Researcher: An exposed methionine, set in a loop between aspartates, marks this site on the PH domain of human pleckstrin homology domain-containing family A member 1. The target sequence is: AVIKAGYCVKQGAVMKNWKRRYFQLDENTIGYFKSELEKEPLRVIPLKEVHKVQECKQSDIMMRDNLFEIVTTSRTFYVQADSPEEMHSWIKAVSGAIV

The starting binder is an antibody Fv: VH: QVQLVQSGAEVKKPGSSVKVSCKASGYTFTGHYMHWVRQAPGQGLEWIGYIRPRTGKTEYNQKFKDKATITADESTNTAYMELSSLRSEDTAVYYCARTHMVGFYWGQGTLVTVSS VL: DIQMTQSPSTLSASVGDRVTITCSASSSVSNLHWYQQKPGKAPKLLIYTIDSLESGVPARFSGSGSGTEFTLTISSLQPDDFATYYCHQTDSLPFTFGQGTKVEVK

Computed backbone of the complex, before any changes:
Amino acid sequence: AVIKAGYCVKQGAVMKNWKRRYFQLDENTIGYFKSELEKEPLRVIPLKEVHKVQECKQSDIMMRDNLFEIVTTSRTFYVQADSPEEMHSWIKAVSGAIV
Amino acid sequence: QVQLVQSGAEVKKPGSSVKVSCKASGYTFTGHYMHWVRQAPGQGLEWIGYIRPRTGKTEYNQKFKDKATITADESTNTAYMELSSLRSEDTAVYYCARTHMVGFYWGQGTLVTVSS
Amino acid sequence: DIQMTQSPSTLSASVGDRVTITCSASSSVSNLHWYQQKPGKAPKLLIYTIDSLESGVPARFSGSGSGTEFTLTISSLQPDDFATYYCHQTDSLPFTFGQGTKVEVK
């Protein structure tokens, strides 16, 4: 069952460009799609690989507000929410799911 | 719904100053950078600078650093840009713009006309 | 500063035409956006980050490109599409725009 879903913007791994993605959190994974209408996810991350989720300290350097990071075994994902409230809601939801 | 409503058109004499306002609604004002862009008559778009309302931090295009001063007032959800020592070549439409994730959402523009 | 150069400056077209506008950057960019502007109105975001269509924008608009060369395409021009189009880079300060491409009635 979906715990939280919605659009965020994330930094790409290769080009470091910022792309809008539809994020979806369930009890076992967090993943993202090109859009809400897509059936196939672009990425699925098992929550057991997620070490922490926190507000990004580098937001001013990146010139982006509402930036949080998902720290995983393989890499850190930088994700921007639409508002401070939405950012904290994502952090709370993902942090609760990994416990 | 996100709205950026700017103050009305201004007619100013050379040597004076003008302060344009941009009132934001429909989103958390401190959660987004506010940018200013100008468009001289019949010309393209020039980025002037931004403010981060949460901290008051500003950055300016070097071309405008001695011309423009950008501020924000959290209590009224309003950003301001003051243009000093106005000259005729400062005649333009001035836009405020909020980042919409990666691109800009724009106010309606404020025409500032500088003439004697 | 990253200079953005659009071509053509002006383009005459008829309803139904396929319209292509190009944007060249003086150095590589990855955060490139396209705006539409009609006379007396503020610019409107069409496409962000090269190829992502903004919500509410008709599917006939598309973007492509990489590195220093980018394209905005209107697959079948409609009456509402006569306007000026700008590309915009947000990779580095100062943010810069192309000079604009006016699409007008043939």

Modeller: All structures and binding outcomes here are computed, not measured. HC and LC mark the binder's heavy and light chains, numbered sequentially, and residues without a chain label are the target's. Initially, the HC faces the loop carrying D60, M63, R64 and D65, while the LC lies along the strand from N17 to R20 and also reaches M63.

Researcher: What do you predict LC T49Y+S52D does to target engagement?

Modeller: Probably stronger engagement, and this becomes the working design. In CDR-L2, LC Y49 gives up threonine's contact with N17 and hydrogen bond to the W18 backbone, but reaches V9 and hydrogen-bonds to R64. LC D52 turns a glancing contact with K19 into a salt bridge. Either substitution could account for the gain.

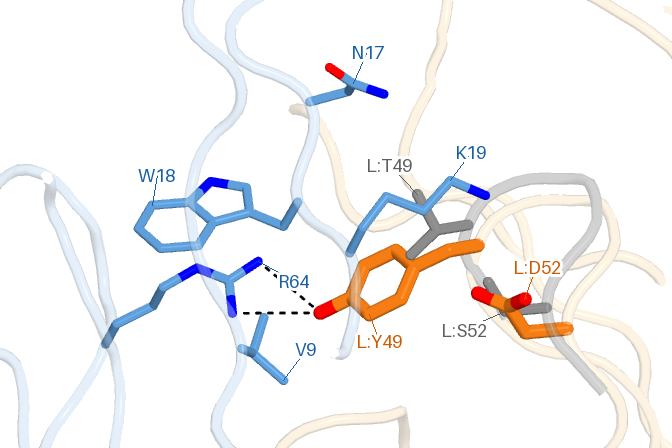
LC T49Y+S52D, with old side chains gray, new ones orange, and target V9, N17, W18, K19 and R64 blue. Only one of the repeated predictions is pictured each time, with dashes for its possible hydrogen bonds; the discussion ignores those that don't recur across predictions.

Researcher: Would HC H100N make binding worse or better?

Modeller: Better, by prediction, so it is carried forward. The CDR-H3 histidine only grazes D82, and asparagine grazes Q80 and D82. Such faint contacts do not explain the improvement.

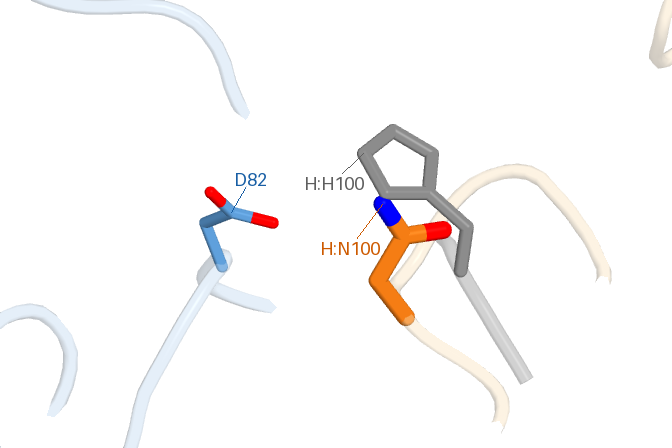
HC H100N beside target D82.

Researcher: What's the verdict on HC G31H?

Modeller: Unfavorable, with much weaker predicted binding, so glycine stays. This CDR-H1 residue hydrogen-bonds through its backbone to N66. The histidine variant cannot be placed reliably on the target, so a lack of room for its side chain is only an inference.

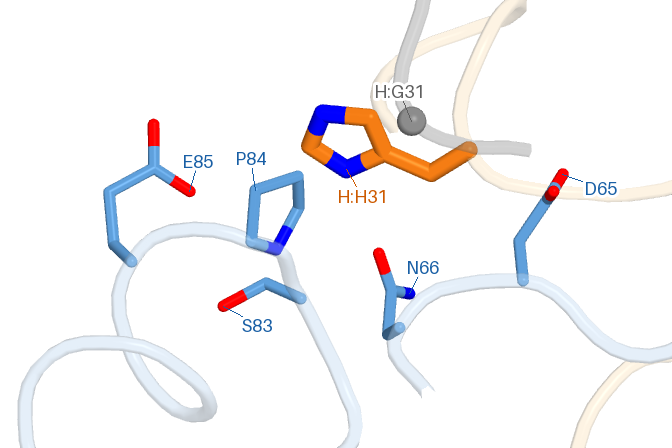
HC G31H with target D65, N66, S83, P84 and E85.

Researcher: How would LC Y49T change engagement?

Modeller: It greatly weakens modelled engagement. Threonine recovers N17 and the bond to the W18 backbone but loses V9 and R64, and several HC contacts shift. With LC D52 still present, this reversal isolates the tyrosine's value, probably its reach from the strand to the loop. LC Y49 stays.

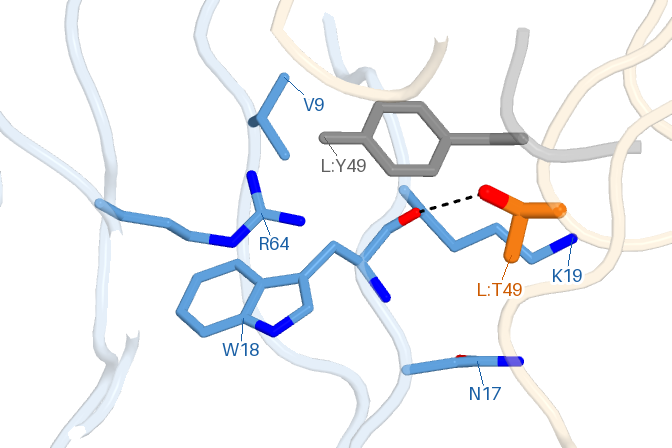
LC Y49T with target V9, N17, W18, K19 and R64.

Researcher: What consequence do you expect from LC Y48F?

Modeller: Stronger engagement is expected, and it joins the working design. This framework tyrosine lies against R20 and hydrogen-bonds to it. Phenylalanine keeps the packing without the bond, which suggests that the ring is what suits the arginine and the hydroxyl is dispensable.

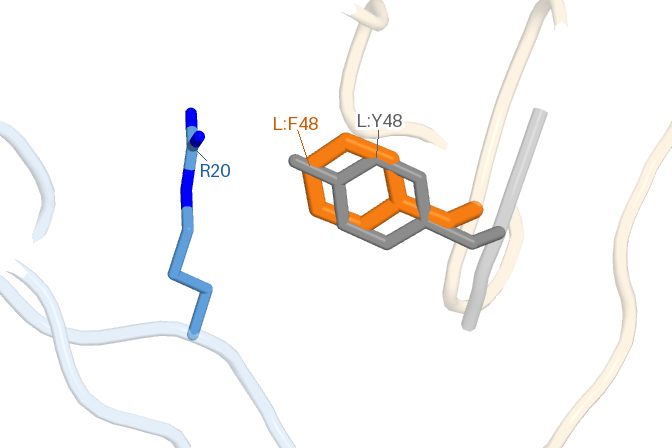
LC Y48F beside target R20.

Researcher: Is binding better or worse with LC D52R?

Modeller: Far worse in the prediction, so aspartate is retained. LC D52 forms a salt bridge with K19, whereas the arginine design has no dependable bound arrangement. A positive charge near K19 and R20 plausibly replaces attraction with repulsion.

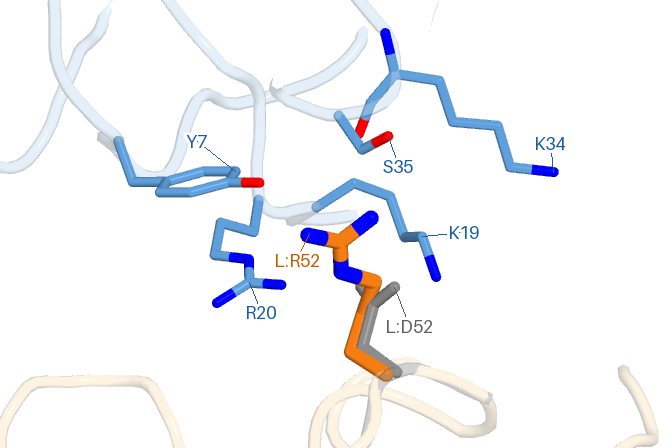
LC D52R laid onto the earlier design's pose, with target Y7, K19, R20, K34 and S35.

Researcher: How do you judge HC M101L + LC N31W+Y49M?

Modeller: Unfavorably: computed binding is much weaker, and none is kept. In the working design, HC M101 in CDR-H3 nestles against Y7, C8, V9, Q80 and D82, LC N31 brushes W18 and R64, and LC Y49 links strand and loop. The new complex is too uncertain to read, and no single substitution can be blamed.

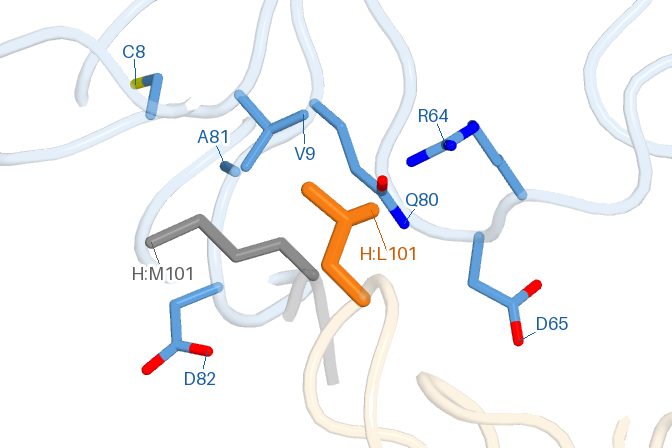
HC M101L laid onto the earlier design's pose, with target C8, V9, R64, D65, Q80, A81 and D82.

Researcher: What happens to engagement with HC G31L+R54N + LC F48I?

Modeller: It is predicted to weaken sharply, so the working design stands. HC L31 trades the backbone bond to N66 for one to S83 and meets E85, E86 and S89. HC N54 rests against E85, without arginine's salt bridge to E55, while LC I48 still contacts R20. Other HC contacts with S59, M63 and D65 disappear, suggesting that the chain has shifted on the loop.

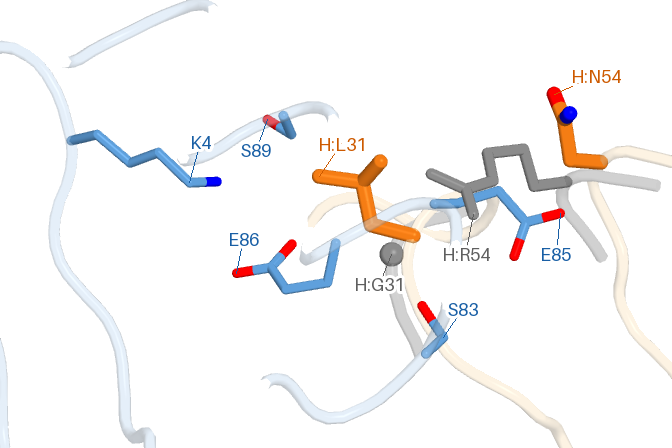
HC G31L+R54N, with the old binder laid onto the new pose, near target K4, S83, E85, E86 and S89.

Researcher: What is your prediction for HC Y33N?

Modeller: Probably weaker engagement, and it is not adopted. The CDR-H1 tyrosine lies across M63, R64 and D65. Asparagine keeps only the backbone hydrogen bond to D65, apparently being too short to cover the loop. The salt bridge from HC R54 to E55 also goes.

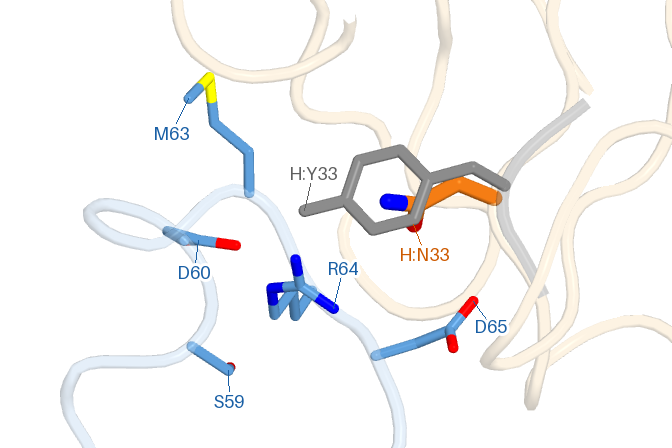
HC Y33N with target S59, D60, M63, R64 and D65.

Researcher: Would HC Y33R+T99S + LC L93I bind worse or better?

Modeller: Better, as modelled, and this becomes the working design. HC R33 forms salt bridges with D60 and D65 while still lying against M63. HC S99 comes just within reach of D65, and LC I93 contacts M63 as leucine did. Arginine's length and charge seem well matched to this acidic loop, although its contribution is not isolated.

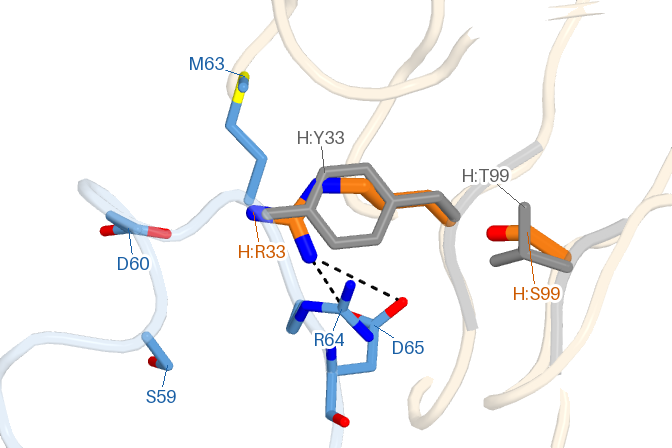
HC Y33R+T99S with target S59, D60, M63, R64 and D65.

Researcher: What's the binding verdict on HC R33V+N100H?

Modeller: Unfavorable, with far weaker binding expected, so both are dropped. Valine still contacts D65 but loses the salt bridges and M63. Histidine hydrogen-bonds to D82, as HC N100 now does in the working design, and LC D52 loses its bridge to K19. The missing charge is a plausible cause, but this design also undoes the favorable HC H100N.

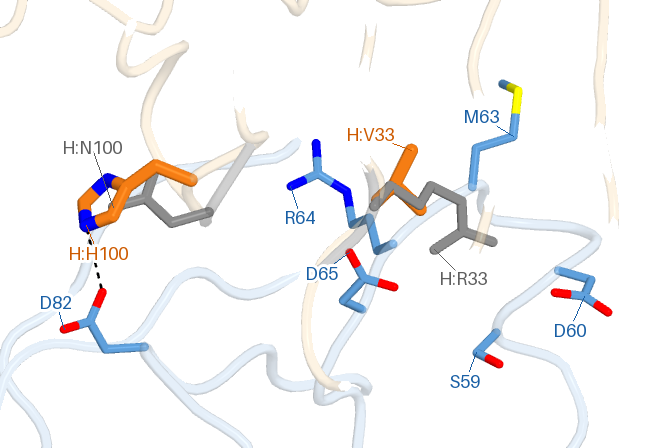
HC R33V+N100H with target S59, D60, M63, R64, D65 and D82.

Researcher: How would HC G31N + LC N31T alter engagement?

Modeller: It greatly weakens predicted engagement, and neither is kept. HC N31 contacts P84 and hydrogen-bonds to E85 instead of N66. HC T28 loses those same helix contacts, and HC R33 loses its bridge to D60. LC T31 only skims R64, to which the asparagine now hydrogen-bonds. The added HC side chain may displace its neighbors, though either substitution could contribute.

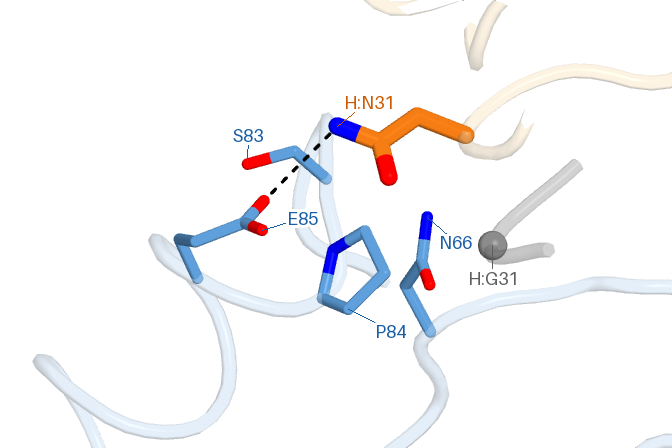
HC G31N with target N66, S83, P84 and E85.

Researcher: What do you expect from HC K57N?

Modeller: Weaker engagement is predicted, so lysine stays. This CDR-H2 residue has only marginal contact with D60, and asparagine has no consistent partner. The contacts explain little, though a positive charge may help near the acidic loop even at a distance.

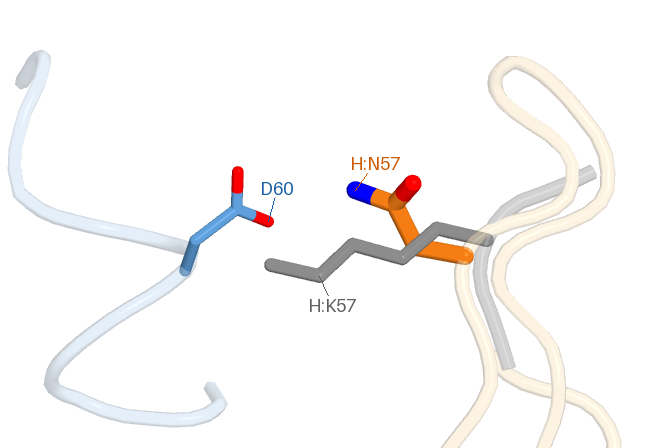
HC K57N beside target D60.

Researcher: Does HC Y50D+M101L + LC S30K make binding worse or better?

Modeller: Much worse, by computation, and the working design is unchanged. Beforehand, HC Y50 grazes M63, HC M101 covers the patch around V9 and Q80, and LC S30 rests on N17. No trustworthy complex emerges afterward. Both designs containing HC M101L end this way, which hints that flexible methionine fits better than branched leucine, but neither changes it alone.

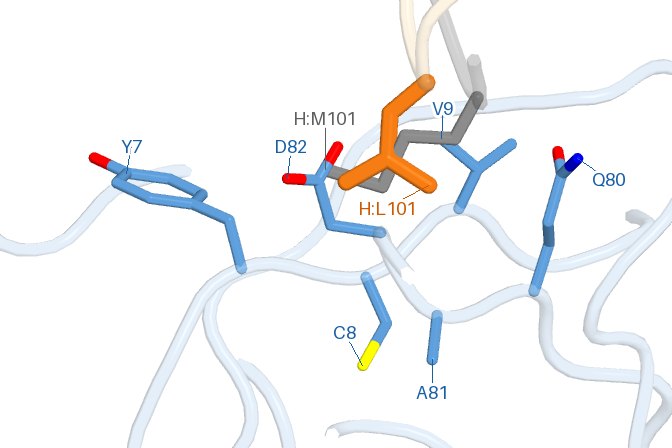
HC M101L with target Y7, C8, V9, Q80, A81 and D82.

Researcher: And the verdict on LC N31D+D52E?

Modeller: Indifferent, with no real change in predicted binding, so the pair is not adopted. LC D31 turns the hydrogen bond with R64 into a salt bridge, and LC E52 pairs with R20 instead of K19. This basic surface seems to accept either arrangement, though opposing effects could be cancelling.

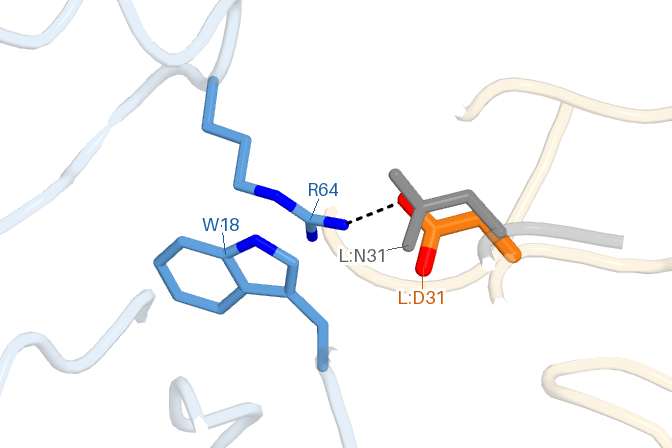
LC N31D with target W18 and R64.

Researcher: How does HC T28L affect engagement?

Modeller: It weakens modelled engagement, so threonine remains. Both side chains sit against P84, but only threonine hydrogen-bonds to E85. Its hydroxyl probably helps hold CDR-H1 at the start of that helix.

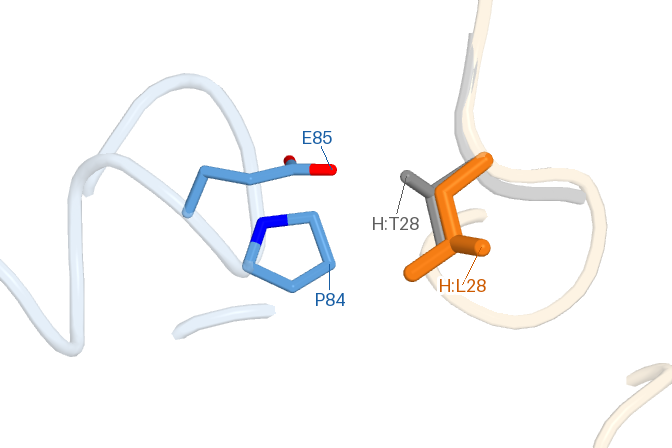
HC T28L with target P84 and E85.

Researcher: What consequence do you predict for HC Y50R + LC F48L+S92R?

Modeller: Probably much weaker engagement, and none is carried forward. Neither arginine finds an acidic partner: HC R50 merely brushes M63, as tyrosine did, and LC R92 loses serine's faint contact there. LC L48 keeps little of the ring's contact with R20. New salt bridges from LC D52 and LC E54 to R20 apparently fail to compensate, and HC R33 loses M63. The individual effects cannot be separated.

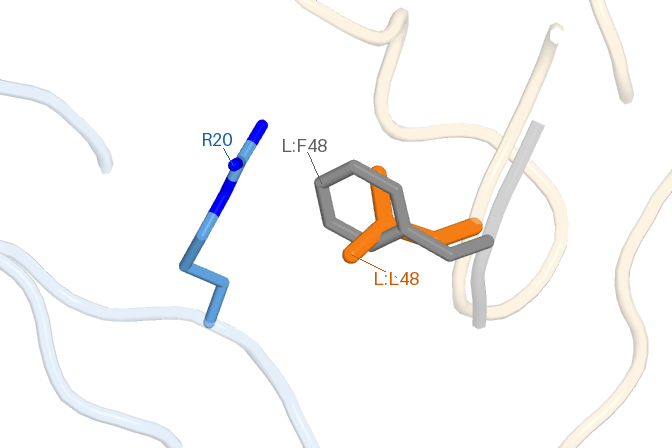
LC F48L beside target R20.

Researcher: Would HC G31L alone be worse or better at binding?

Modeller: Far worse, as predicted, so glycine stays. Leucine settles on P84 and gives up the backbone bond to N66. HC T28 loses P84 and E85, and HC R33 loses its bridge to D60. This echoes the HC G31N design and suggests that a side chain here pushes CDR-H1 out of position.

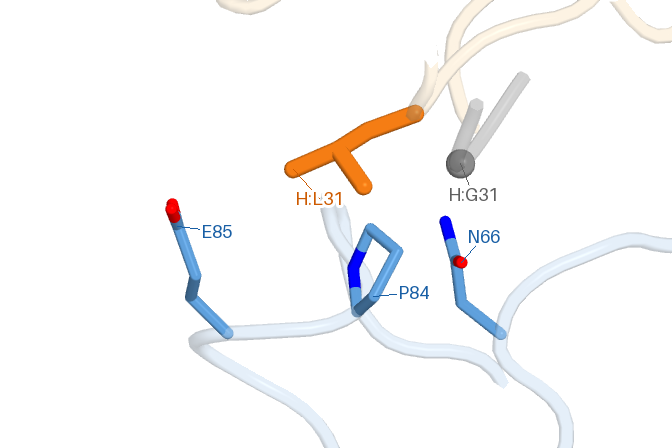
HC G31L with target N66, P84 and E85.

Researcher: Which design is best overall?

Modeller: The one carrying HC Y33R+T99S+H100N + LC Y48F+T49Y+S52D+L93I. It is predicted to bind far better than the start, with a confidently modelled interface. Its sequence is: VH: QVQLVQSGAEVKKPGSSVKVSCKASGYTFTGHRMHWVRQAPGQGLEWIGYIRPRTGKTEYNQKFKDKATITADESTNTAYMELSSLRSEDTAVYYCARSNMVGFYWGQGTLVTVSS VL: DIQMTQSPSTLSASVGDRVTITCSASSSVSNLHWYQQKPGKAPKLLIFYIDDLESGVPARFSGSGSGTEFTLTISSLQPDDFATYYCHQTDSIPFTFGQGTKVEVK

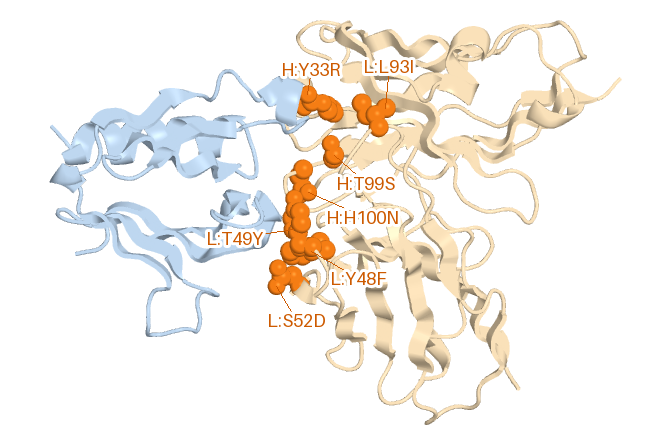
The whole final complex, with the target pale blue, the binder pale orange and side chains that differ from the start as orange spheres.

Researcher: What does this target want from a binder?

Modeller: The predictions favor opposite charges on different parts of the binder. The loop around D60 and D65 suits long, positive side chains at HC R33 and HC R52, with HC K57 nearby. The basic strand suits acids, with LC D51 and LC D52 facing K19. It also suits aromatic rings: LC F48 on R20, and LC Y49 spanning V9, W18 and the loop's R64.

Nonpolar contact comes from HC M101 on the patch around V9 and Q80, and from LC I93 and LC F95 on M63. Small polar residues supply hydrogen bonds: HC T28 to E85, HC N100 to D82, and LC N31 to R64.

The predictions favor keeping HC G31, and argue against a short side chain at HC 33, leucine at HC 28, threonine at LC 49 or arginine at LC 52. Replacing HC M101 or removing the ring at LC 48 also looks risky, though that evidence comes only from combined substitutions.